The target is a STAS/SEC14 domain-containing protein from Plesiocystis pacifica. Its binding site is mainly a helical surface that mixes charged, polar and hydrophobic side chains, joined by a few loop and strand residues near the start of the chain.

Target sequence: MKHSMQWHDDLLVVAVEGLVKPEEARSLGLQMIEMLSDVRPRLVLLDYTRMTVALSLETRRATREVAEGLTWDRAAIYGITNINRMVLRVLVTLLGMANNTQFFATEAEARAWLQAHHA

The binder is a nanobody (VHH) with this starting sequence: QVQLVESVGGLVQPGDSLRLSCAASGPTSSIFLMAWFRQVPGKEREFVSHIFRSGITEYADSVEGRFTISRDSAKRTVYLQMNTLAPEDTAAYYCAAGAEARWNLYDPEDYDSWGQGTLVTVSS

Computed backbone of the complex, before any changes:
């Protein structure tokens, strides 16, 4: 399976791979909304280590549209290259999620930040 | 294994309405998402609509505003209300169900269970 979304304990783990098409962004976003609907706290770990292509304008639009229904308490993004990080920082800011979304180089740093929520 | 049975389709005139139903049986508590697809002979199956367990819905651009997906309170039967039918809506309509998260819900390959299909013909 190219992209994935699974619960690991209390954490929704999303991994993307290669290129993310507009329809995939919509599908993943809708499923995140569905899976997070009955959960508190809403903690998300986004694994971008295998995302190799910058988000197209169409994919960024699809993401923005679906994310209007999406909320989380904390989301940590890791494993992202320089160009993809710049695109996603802009997207996160446009979505109004900059305060509860952070970028990290490694999974370990990302998980530590999410776990600090409980400290 | 989830089993899906669609209602009988029909032959209708342009502008008519038709309601399809799809009854699910078996381990239905595992259903995350139910959908309708349609297929014109010689073409690939195409997404029409889906509905999540929570009630979130989505429609293909070609049917939005004319078709409505819904389900009963037990979430075992999904319906497709098709209004303002046109000749281009002629197709075999298939009910589908998905039991786990997938990366493209508009792709037939992302669904685990399928009905046998039911023919809807809109004459001219």
């Amino acid at each position: 399976m190219k992209h994935s979304m699974q619960w690991h304990d209390d954490l929704l783990v999303v991994a993307v791979e290669g290129l993310v098409k507009p329809e995939e962004a919509r599908s993943l976003g809708l499923q995140m909304i569905e899976m997070l609907s009955d959960v508190r706290p809403r903690l998300v770990l986004l694994d971008y280590t295998r995302m190799t292509v910058a988000l197209s304008l169409e994919t960024r639009r699809a993401t923005r549209e679906v994310a209007e229904g999406l909320t989380w308490d904390r989301a940590a993004i890791y494993g992202i290259t320089n160009i993809n990080r710049m695109v996603l920082r802009v997207l996160v800011t446009l979505l109004g999620m900059a305060n509860n979304t952070q970028f990290f180089a490694t999974e370990a740093e990302a998980r530590a930040w999410l776990q600090a929520h409980h400290a | 294994q989830v089993q899906l049975v669609e209602s009988v389709g029909g032959l209708v005139q342009p502008g008519d309405s038709l309601r399809l139903s799809c009854a699910a049986s078996g381990p239905t508590s595992s259903i995350f998402l139910m959908a309708w697809f349609r297929q014109v002979p010689g073409k690939e199956r195409e997404f029409v609509s889906h509905i999540f367990r929570s009630g979130i819905t989505e429609y293909a651009d070609s049917v939005e505003g004319r078709f409505t997906i819904s389900r009963d309170s037990a979430k075992r039967t999904v319906y497709l209300q098709m209004n303002t039918l046109a000749p281009e809506d002629t197709a075999a309509y298939y009910c589908a169900a998905g039991a786990e998260a997938r990366w493209n819900l508009y792709d037939p390959e992302d669904y685990d269970s399928w009905g046998q299909g039911t023919l809807v013909t809109v004459s001219s």

Residues are numbered sequentially along each chain, without an antibody numbering scheme. Every replacement is made in the binder, and each mutant is built from and compared with the current lead, the best design so far. All structures and binding effects here are computed rather than measured, so they may be mistaken.

## Mutant 1: F32L

What happens when F32L swaps an aromatic ring in CDR1 for a smaller hydrophobic side chain?

Predicted binding is essentially unchanged, and the starting design remains the current lead. F32 lies against target residues Q31, E34 and M35, whereas leucine reaches only E34. The ring's wider coverage appears to add little.

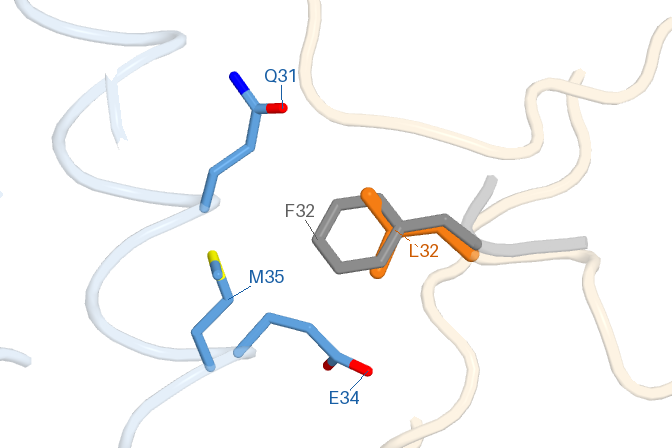
F32L is shown with the old side chain in gray, the new one in orange, and target residues Q31, E34 and M35 in blue. The close-ups each come from a single predicted structure, whose polar contacts are dashed; only those that persist from model to model count as bonds in the text.

## Mutant 2: Y106K

How does the design respond to Y106K, which puts a positive charge in CDR3?

Computed binding goes down sharply, and the replacement is dropped. Y106 rests against the target's E23 and R26, but with lysine the binder cannot be placed reliably. Lysine could in principle pair with E23, yet its flexible chain is probably a poor substitute for a broad ring.

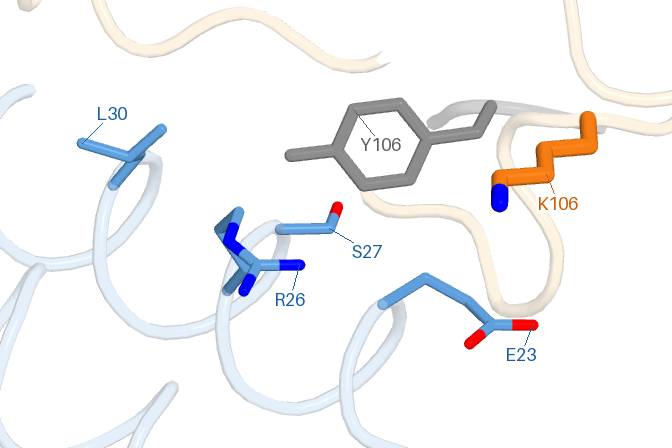
Y106K is shown with target residues E23, R26, S27 and L30.

## Mutant 3: R53S and G98V

What follows from combining R53S in CDR2 with G98V in CDR3?

Predicted binding is improved, and both replacements enter the current lead. R53 only grazes the target's E34, while S53 makes a backbone hydrogen bond to it. Position 98 has no consistent target contact as either glycine or valine. Serine may let CDR2 settle against the helix, and valine may stiffen CDR3, but this mutant cannot separate their effects.

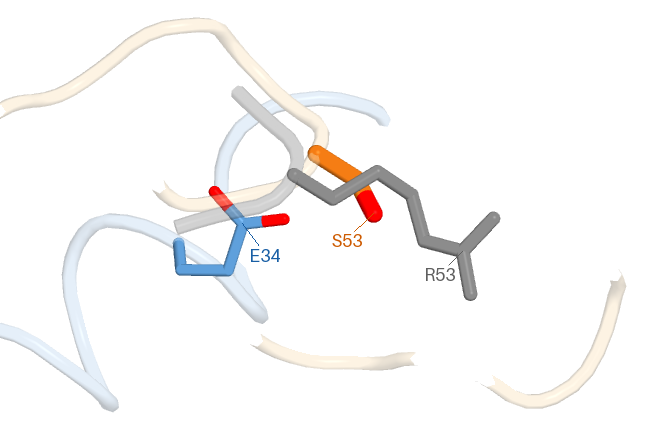
R53S is shown beside target residue E34.

## Mutant 4: S30R

Does S30R, which adds a long, positive side chain to CDR1, make a difference?

Computed binding stays about level, so the current lead keeps serine. Neither residue holds a lasting contact with the target. Although the site contains glutamates, the added charge apparently finds no partner among them.

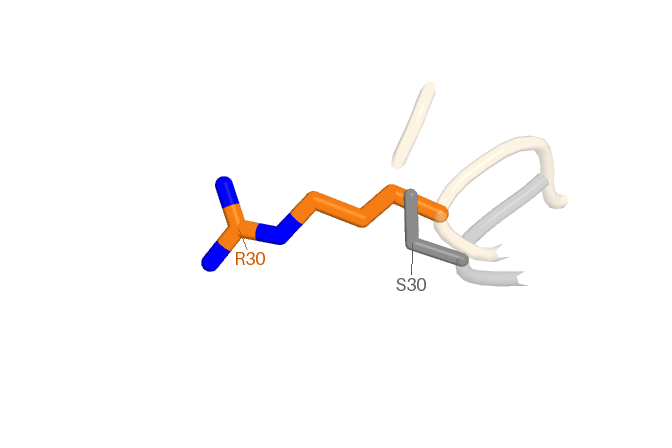
S30R is shown with no target residue near enough to draw.

## Mutant 5: Y106I

What does Y106I do by exchanging tyrosine for a branched hydrophobic residue?

Predicted binding is greatly reduced, and tyrosine stays. Where Y106 meets the target's E23 and R26, the mutant yields no trustworthy bound arrangement. Hydrophobic character alone seems insufficient here.

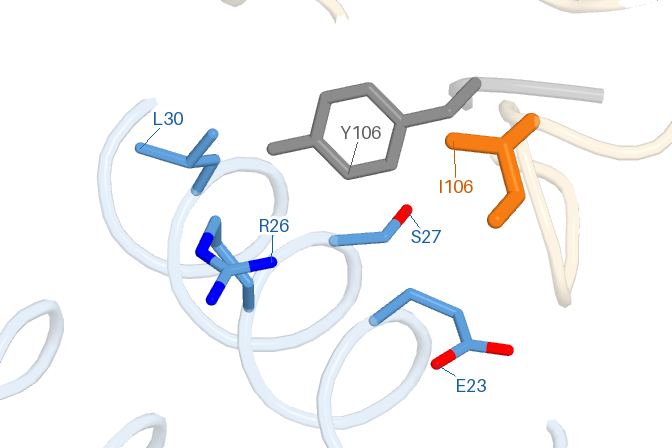
Y106I is shown with target residues E23, R26, S27 and L30.

## Mutant 6: W103F

How does W103F, with its smaller aromatic ring in CDR3, compare with the current lead?

There is little change in predicted binding, and the replacement is not kept. In the current lead, W103 touches the target's H3, E24 and L28. Phenylalanine instead lies along K2, H3 and S4, which suggests that this part of the site accepts more than one way of seating a ring.

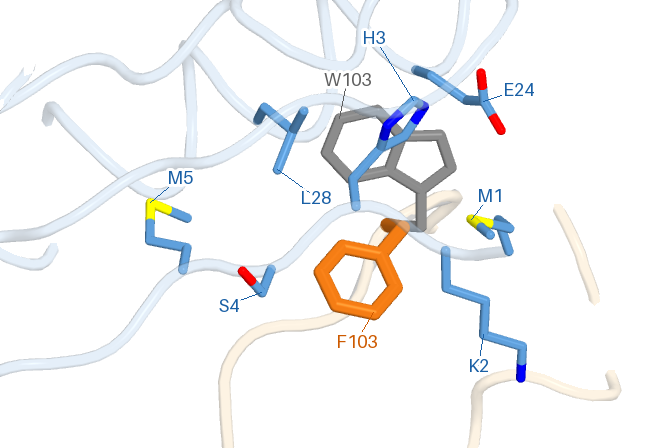
W103F is shown among target residues including K2, H3, S4, E24 and L28.

## Mutant 7: F32L and S53R

What happens when F32L is paired with S53R, which restores the original arginine?

Predicted binding is about the same, leaving the current lead in place. Leucine retains contact with the target's Q31 and E34 but loses M35. Arginine gives up the backbone hydrogen bond to E34 and merely brushes that residue. This hints that G98V, still present, contributes to the earlier gain, although the accompanying F32L prevents a clean comparison.

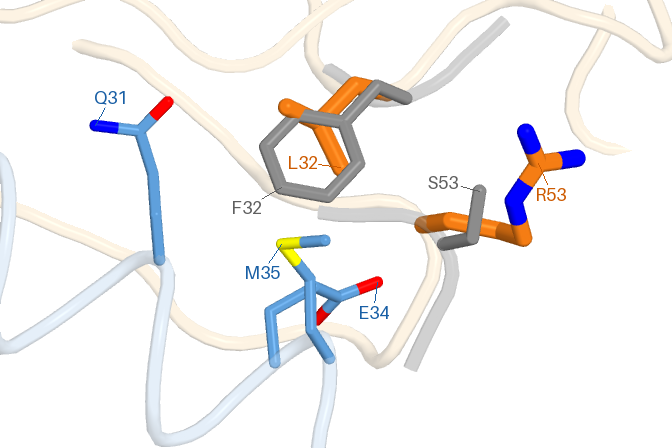
F32L and S53R are shown with target residues Q31, E34 and M35.

## Mutant 8: F52N and W103N

What is the effect of F52N and W103N, which turn aromatic residues in CDR2 and CDR3 into small amides?

Computed binding falls steeply, and neither replacement is carried forward. F52 covers the target's L30, Q31 and E34, while W103 meets H3, E24 and L28. The mutant has no dependable placement on the target. Lost hydrophobic surface is a plausible cause, but the damage cannot be assigned to either position alone.

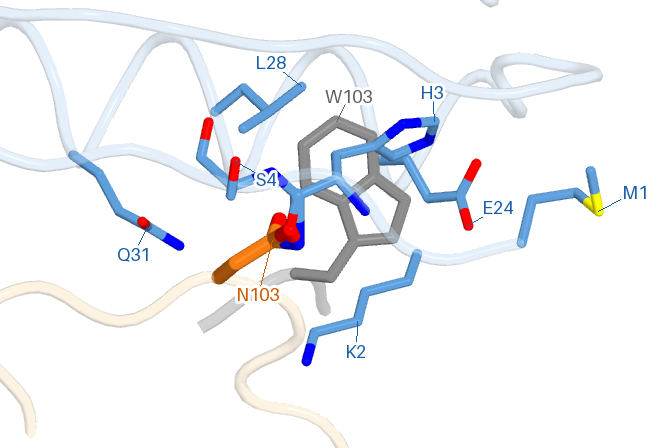
W103N is shown among target residues including K2, H3, E24, L28 and Q31.

## Mutant 9: L33A

How does trimming a CDR1 leucine with L33A affect the design?

Computed binding goes up, and this mutant becomes the current lead. Binder position 33 has no stable target contact before or after, but the interface shifts elsewhere. The binder's E58 now touches the target's L30, and its Y106 gains packing against the target's S27 as its L105 loses that packing. The smaller side chain may act indirectly, giving the loops room to adjust.

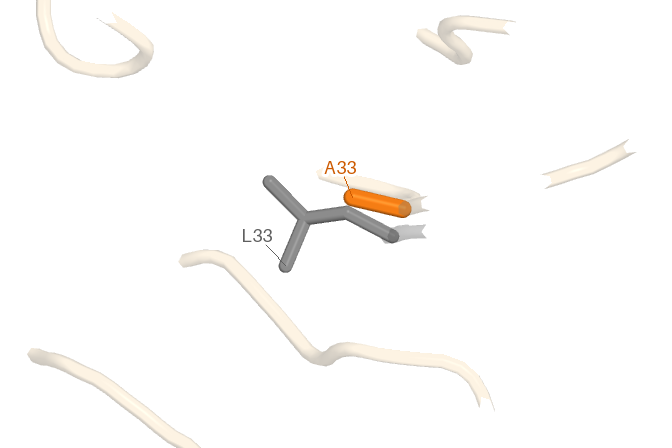
L33A is shown with no target residue close enough to appear.

## Mutant 10: L105A

What does the same trimming do in CDR3, as L105A?

Predicted binding is much reduced, so leucine is retained. L105 makes a backbone hydrogen bond to the target's S27 and sits against Q31. With alanine, the binder's position becomes uncertain. Alanine has the same backbone groups, so the leucine side chain probably helps seat this stretch of the loop.

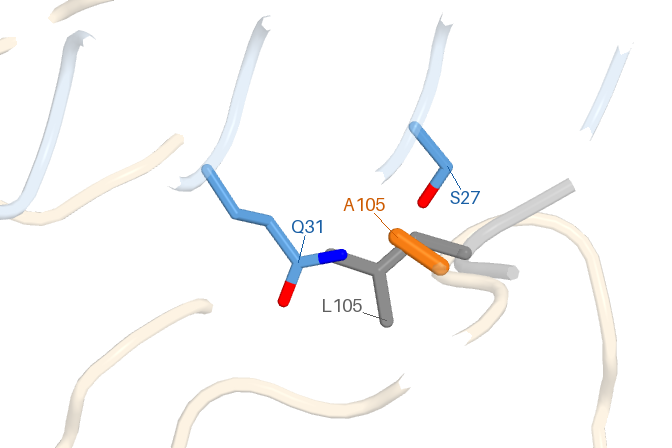
L105A is shown with target residues S27 and Q31.

## Mutant 11: Y106A

What happens when Y106A cuts tyrosine back to a methyl group?

The result is a large drop in computed binding, and the current lead stands. Y106 spans the target's E23, R26 and S27, whereas alanine maintains no target contact. The binder's E58 picks up contact with R26, but its S53 loses the backbone hydrogen bond to the target's E34. Removing the ring thus seems to disturb CDR2 as well.

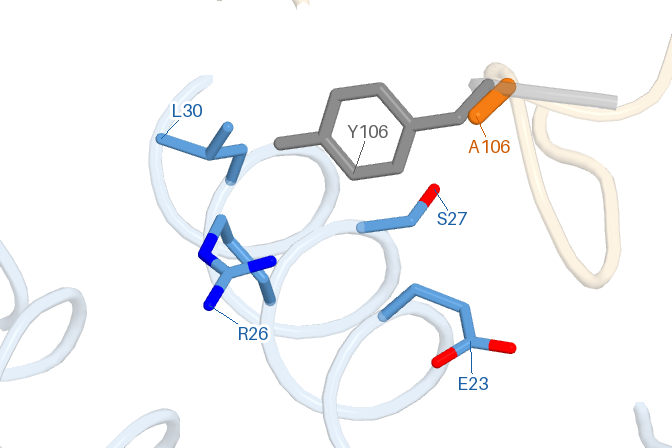
Y106A is shown with target residues E23, R26, S27 and L30.

## Mutant 12: D110N

Does it matter if D110N removes a negative charge from CDR3?

Predicted binding is improved, and D110N joins the current lead. Neither aspartate nor asparagine touches the target consistently, so the contacts do not explain the gain. Less repulsion from the site's glutamates is one possibility, and a change in loop shape is another.

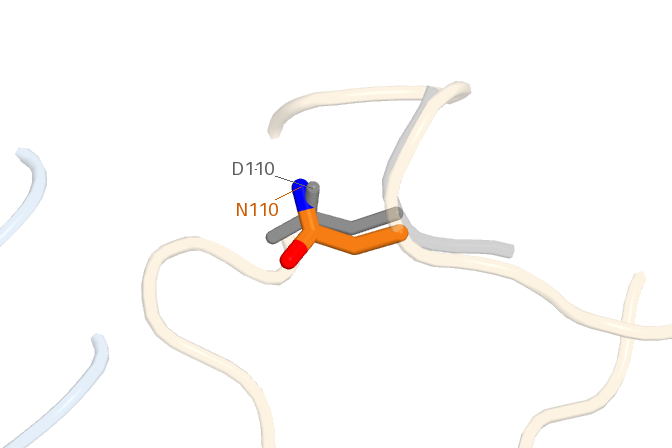
D110N is shown with no target residue within drawing range.

## Mutant 13: I56R and Y106V

How does the design fare with I56R in CDR2 and Y106V in CDR3?

Computed binding goes down, and both replacements are discarded. I56 only skims the target's I33 and E34, while arginine rests against I33 and forms a salt bridge with E34. Valine keeps tyrosine's contact with the target's E23 but loses R26 and S27. The salt bridge may partly offset the missing ring, though I56R is not tested alone.

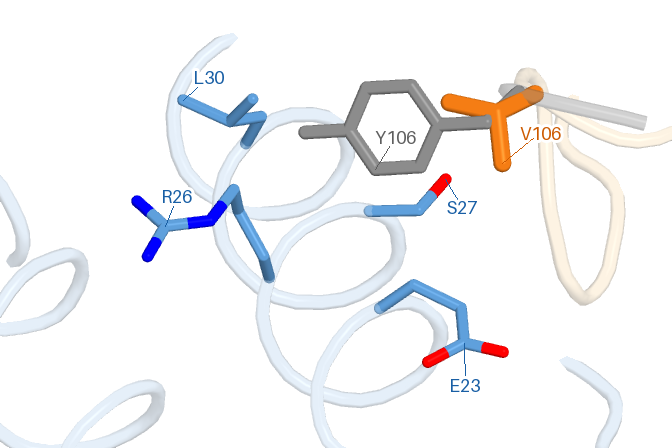
Y106V is shown with target residues E23, R26, S27 and L30.

## Mutant 14: L105H

What comes of L105H, which substitutes a polar ring for leucine?

Predicted binding is reduced by a wide margin, and leucine stays. Histidine preserves the backbone hydrogen bond to the target's S27, adds a side-chain hydrogen bond to it, and lies against S27 and L30 instead of Q31. Elsewhere, the binder's A101 gains contact with Q31, and its E58 loses L30. The new hydrogen bond apparently cannot make up for the altered fit.

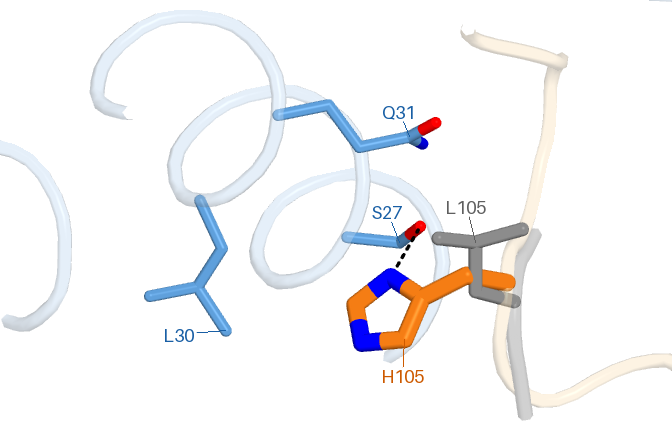
L105H is shown with target residues S27, L30 and Q31.

## Mutant 15: W103Q

What happens when W103Q replaces tryptophan with a flexible amide?

Computed binding hardly moves, and the current lead keeps tryptophan. W103 at this stage lies against the target's K2 and H3. Glutamine loses K2 but still touches H3 and hydrogen bonds to its backbone. A polar interaction seems able to stand in for aromatic contact at this target loop.

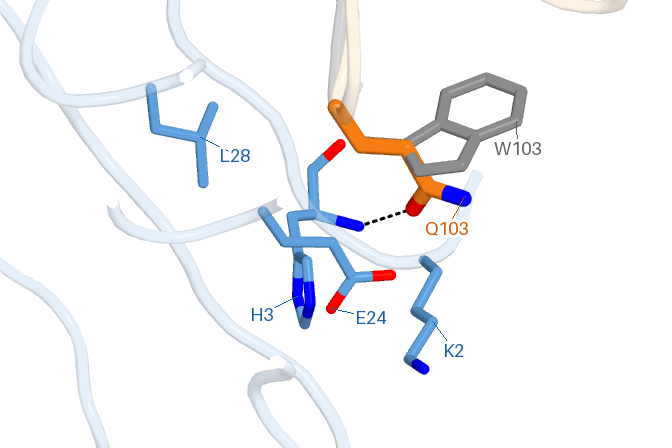
W103Q is shown with target residues K2, H3, E24 and L28.

## Mutant 16: L105M

How does L105M, an exchange between hydrophobic residues of similar size, turn out?

Predicted binding drops heavily, and the mutant is set aside. Like leucine, methionine makes the backbone hydrogen bond to the target's S27 and touches Q31. However, the binder's neighboring Y106 loses contact with the target's R26. Together with the alanine and histidine results, this suggests that leucine's particular branched shape helps organize the loop.

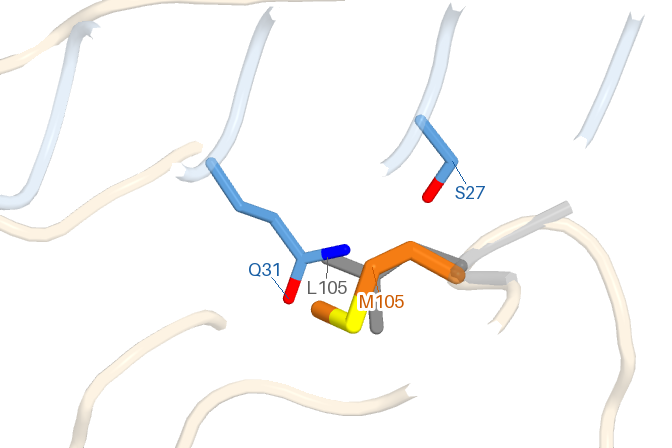
L105M is shown with target residues S27 and Q31.

## Mutant 17: R102L

What does R102L do by making a charged CDR3 position hydrophobic?

Computed binding goes far down, so arginine remains. R102 makes a backbone hydrogen bond to the target's Q31, and the leucine mutant gives no reliable model of the complex. A backbone contact alone does not explain this sensitivity. Arginine may support the loop's shape or supply favorable charge near an acidic site.

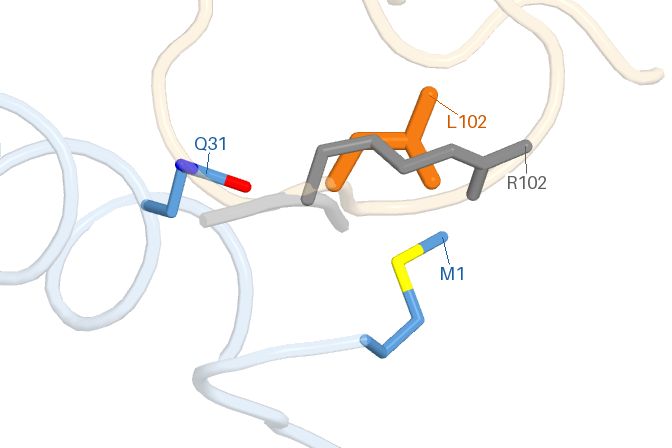
R102L is shown with target residues M1 and Q31.

## Mutant 18: I56L and Y106I

What results from pairing I56L with Y106I?

Predicted binding is greatly reduced, and neither replacement is adopted. Leucine settles against the target's L30 and I33, where I56 only brushes I33 and E34. Isoleucine at binder position 106 holds the target's E23 but loses R26 and S27. Since Y106I alone is also very damaging in an earlier lead, the missing ring is the likely cause.

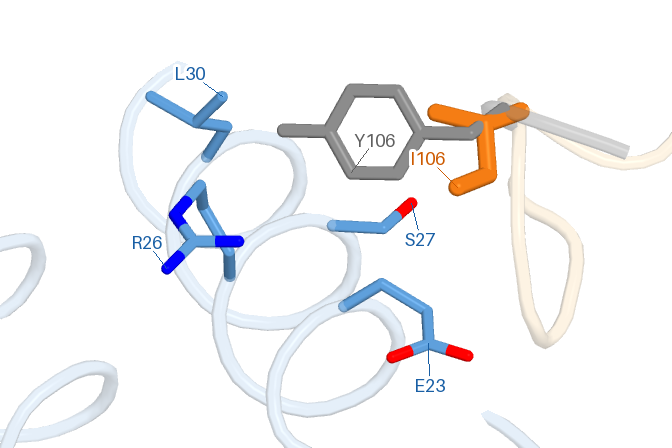
Y106I is shown with target residues E23, R26, S27 and L30.

## The final design

The best design overall is mutant 12, which carries L33A, R53S, G98V and D110N. Its predicted binding is greatly improved over the start, and its interface is modelled with confidence.

Final sequence: QVQLVESVGGLVQPGDSLRLSCAASGPTSSIFAMAWFRQVPGKEREFVSHIFSSGITEYADSVEGRFTISRDSAKRTVYLQMNTLAPEDTAAYYCAAVAEARWNLYDPENYDSWGQGTLVTVSS

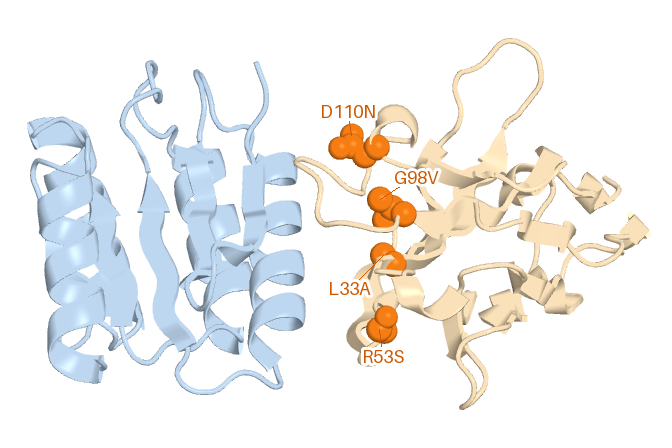
The whole final complex is shown with the target in pale blue, the binder in pale orange, and side chains that differ from the start as orange spheres.

## What this target wants from a binder

The predictions favor a CDR3 that fits closely along the target's helical surface. This means tyrosine at binder position 106 across the target's E23, R26 and S27, leucine at 105 against Q31 with a backbone hydrogen bond to S27, and arginine at 102 with a backbone hydrogen bond to Q31.

Farther along, the favored design places its aromatic F52 over the target's L30, Q31 and E34, while its small, polar S53 and S54 hydrogen bond to E34. The individual importance of these CDR2 residues is less certain. Binder position 32 accepts phenylalanine or leucine, and 103 accepts tryptophan, phenylalanine or glutamine.

The predictions argue against replacing Y106 with aliphatic residues or lysine, reshaping L105 even conservatively, putting leucine at 102, or shrinking F52 and W103 to asparagine together. They favor preserving those contacts and adjusting the residues around them, with alanine at binder position 33, neutral asparagine at 110, and the pairing of S53 with V98.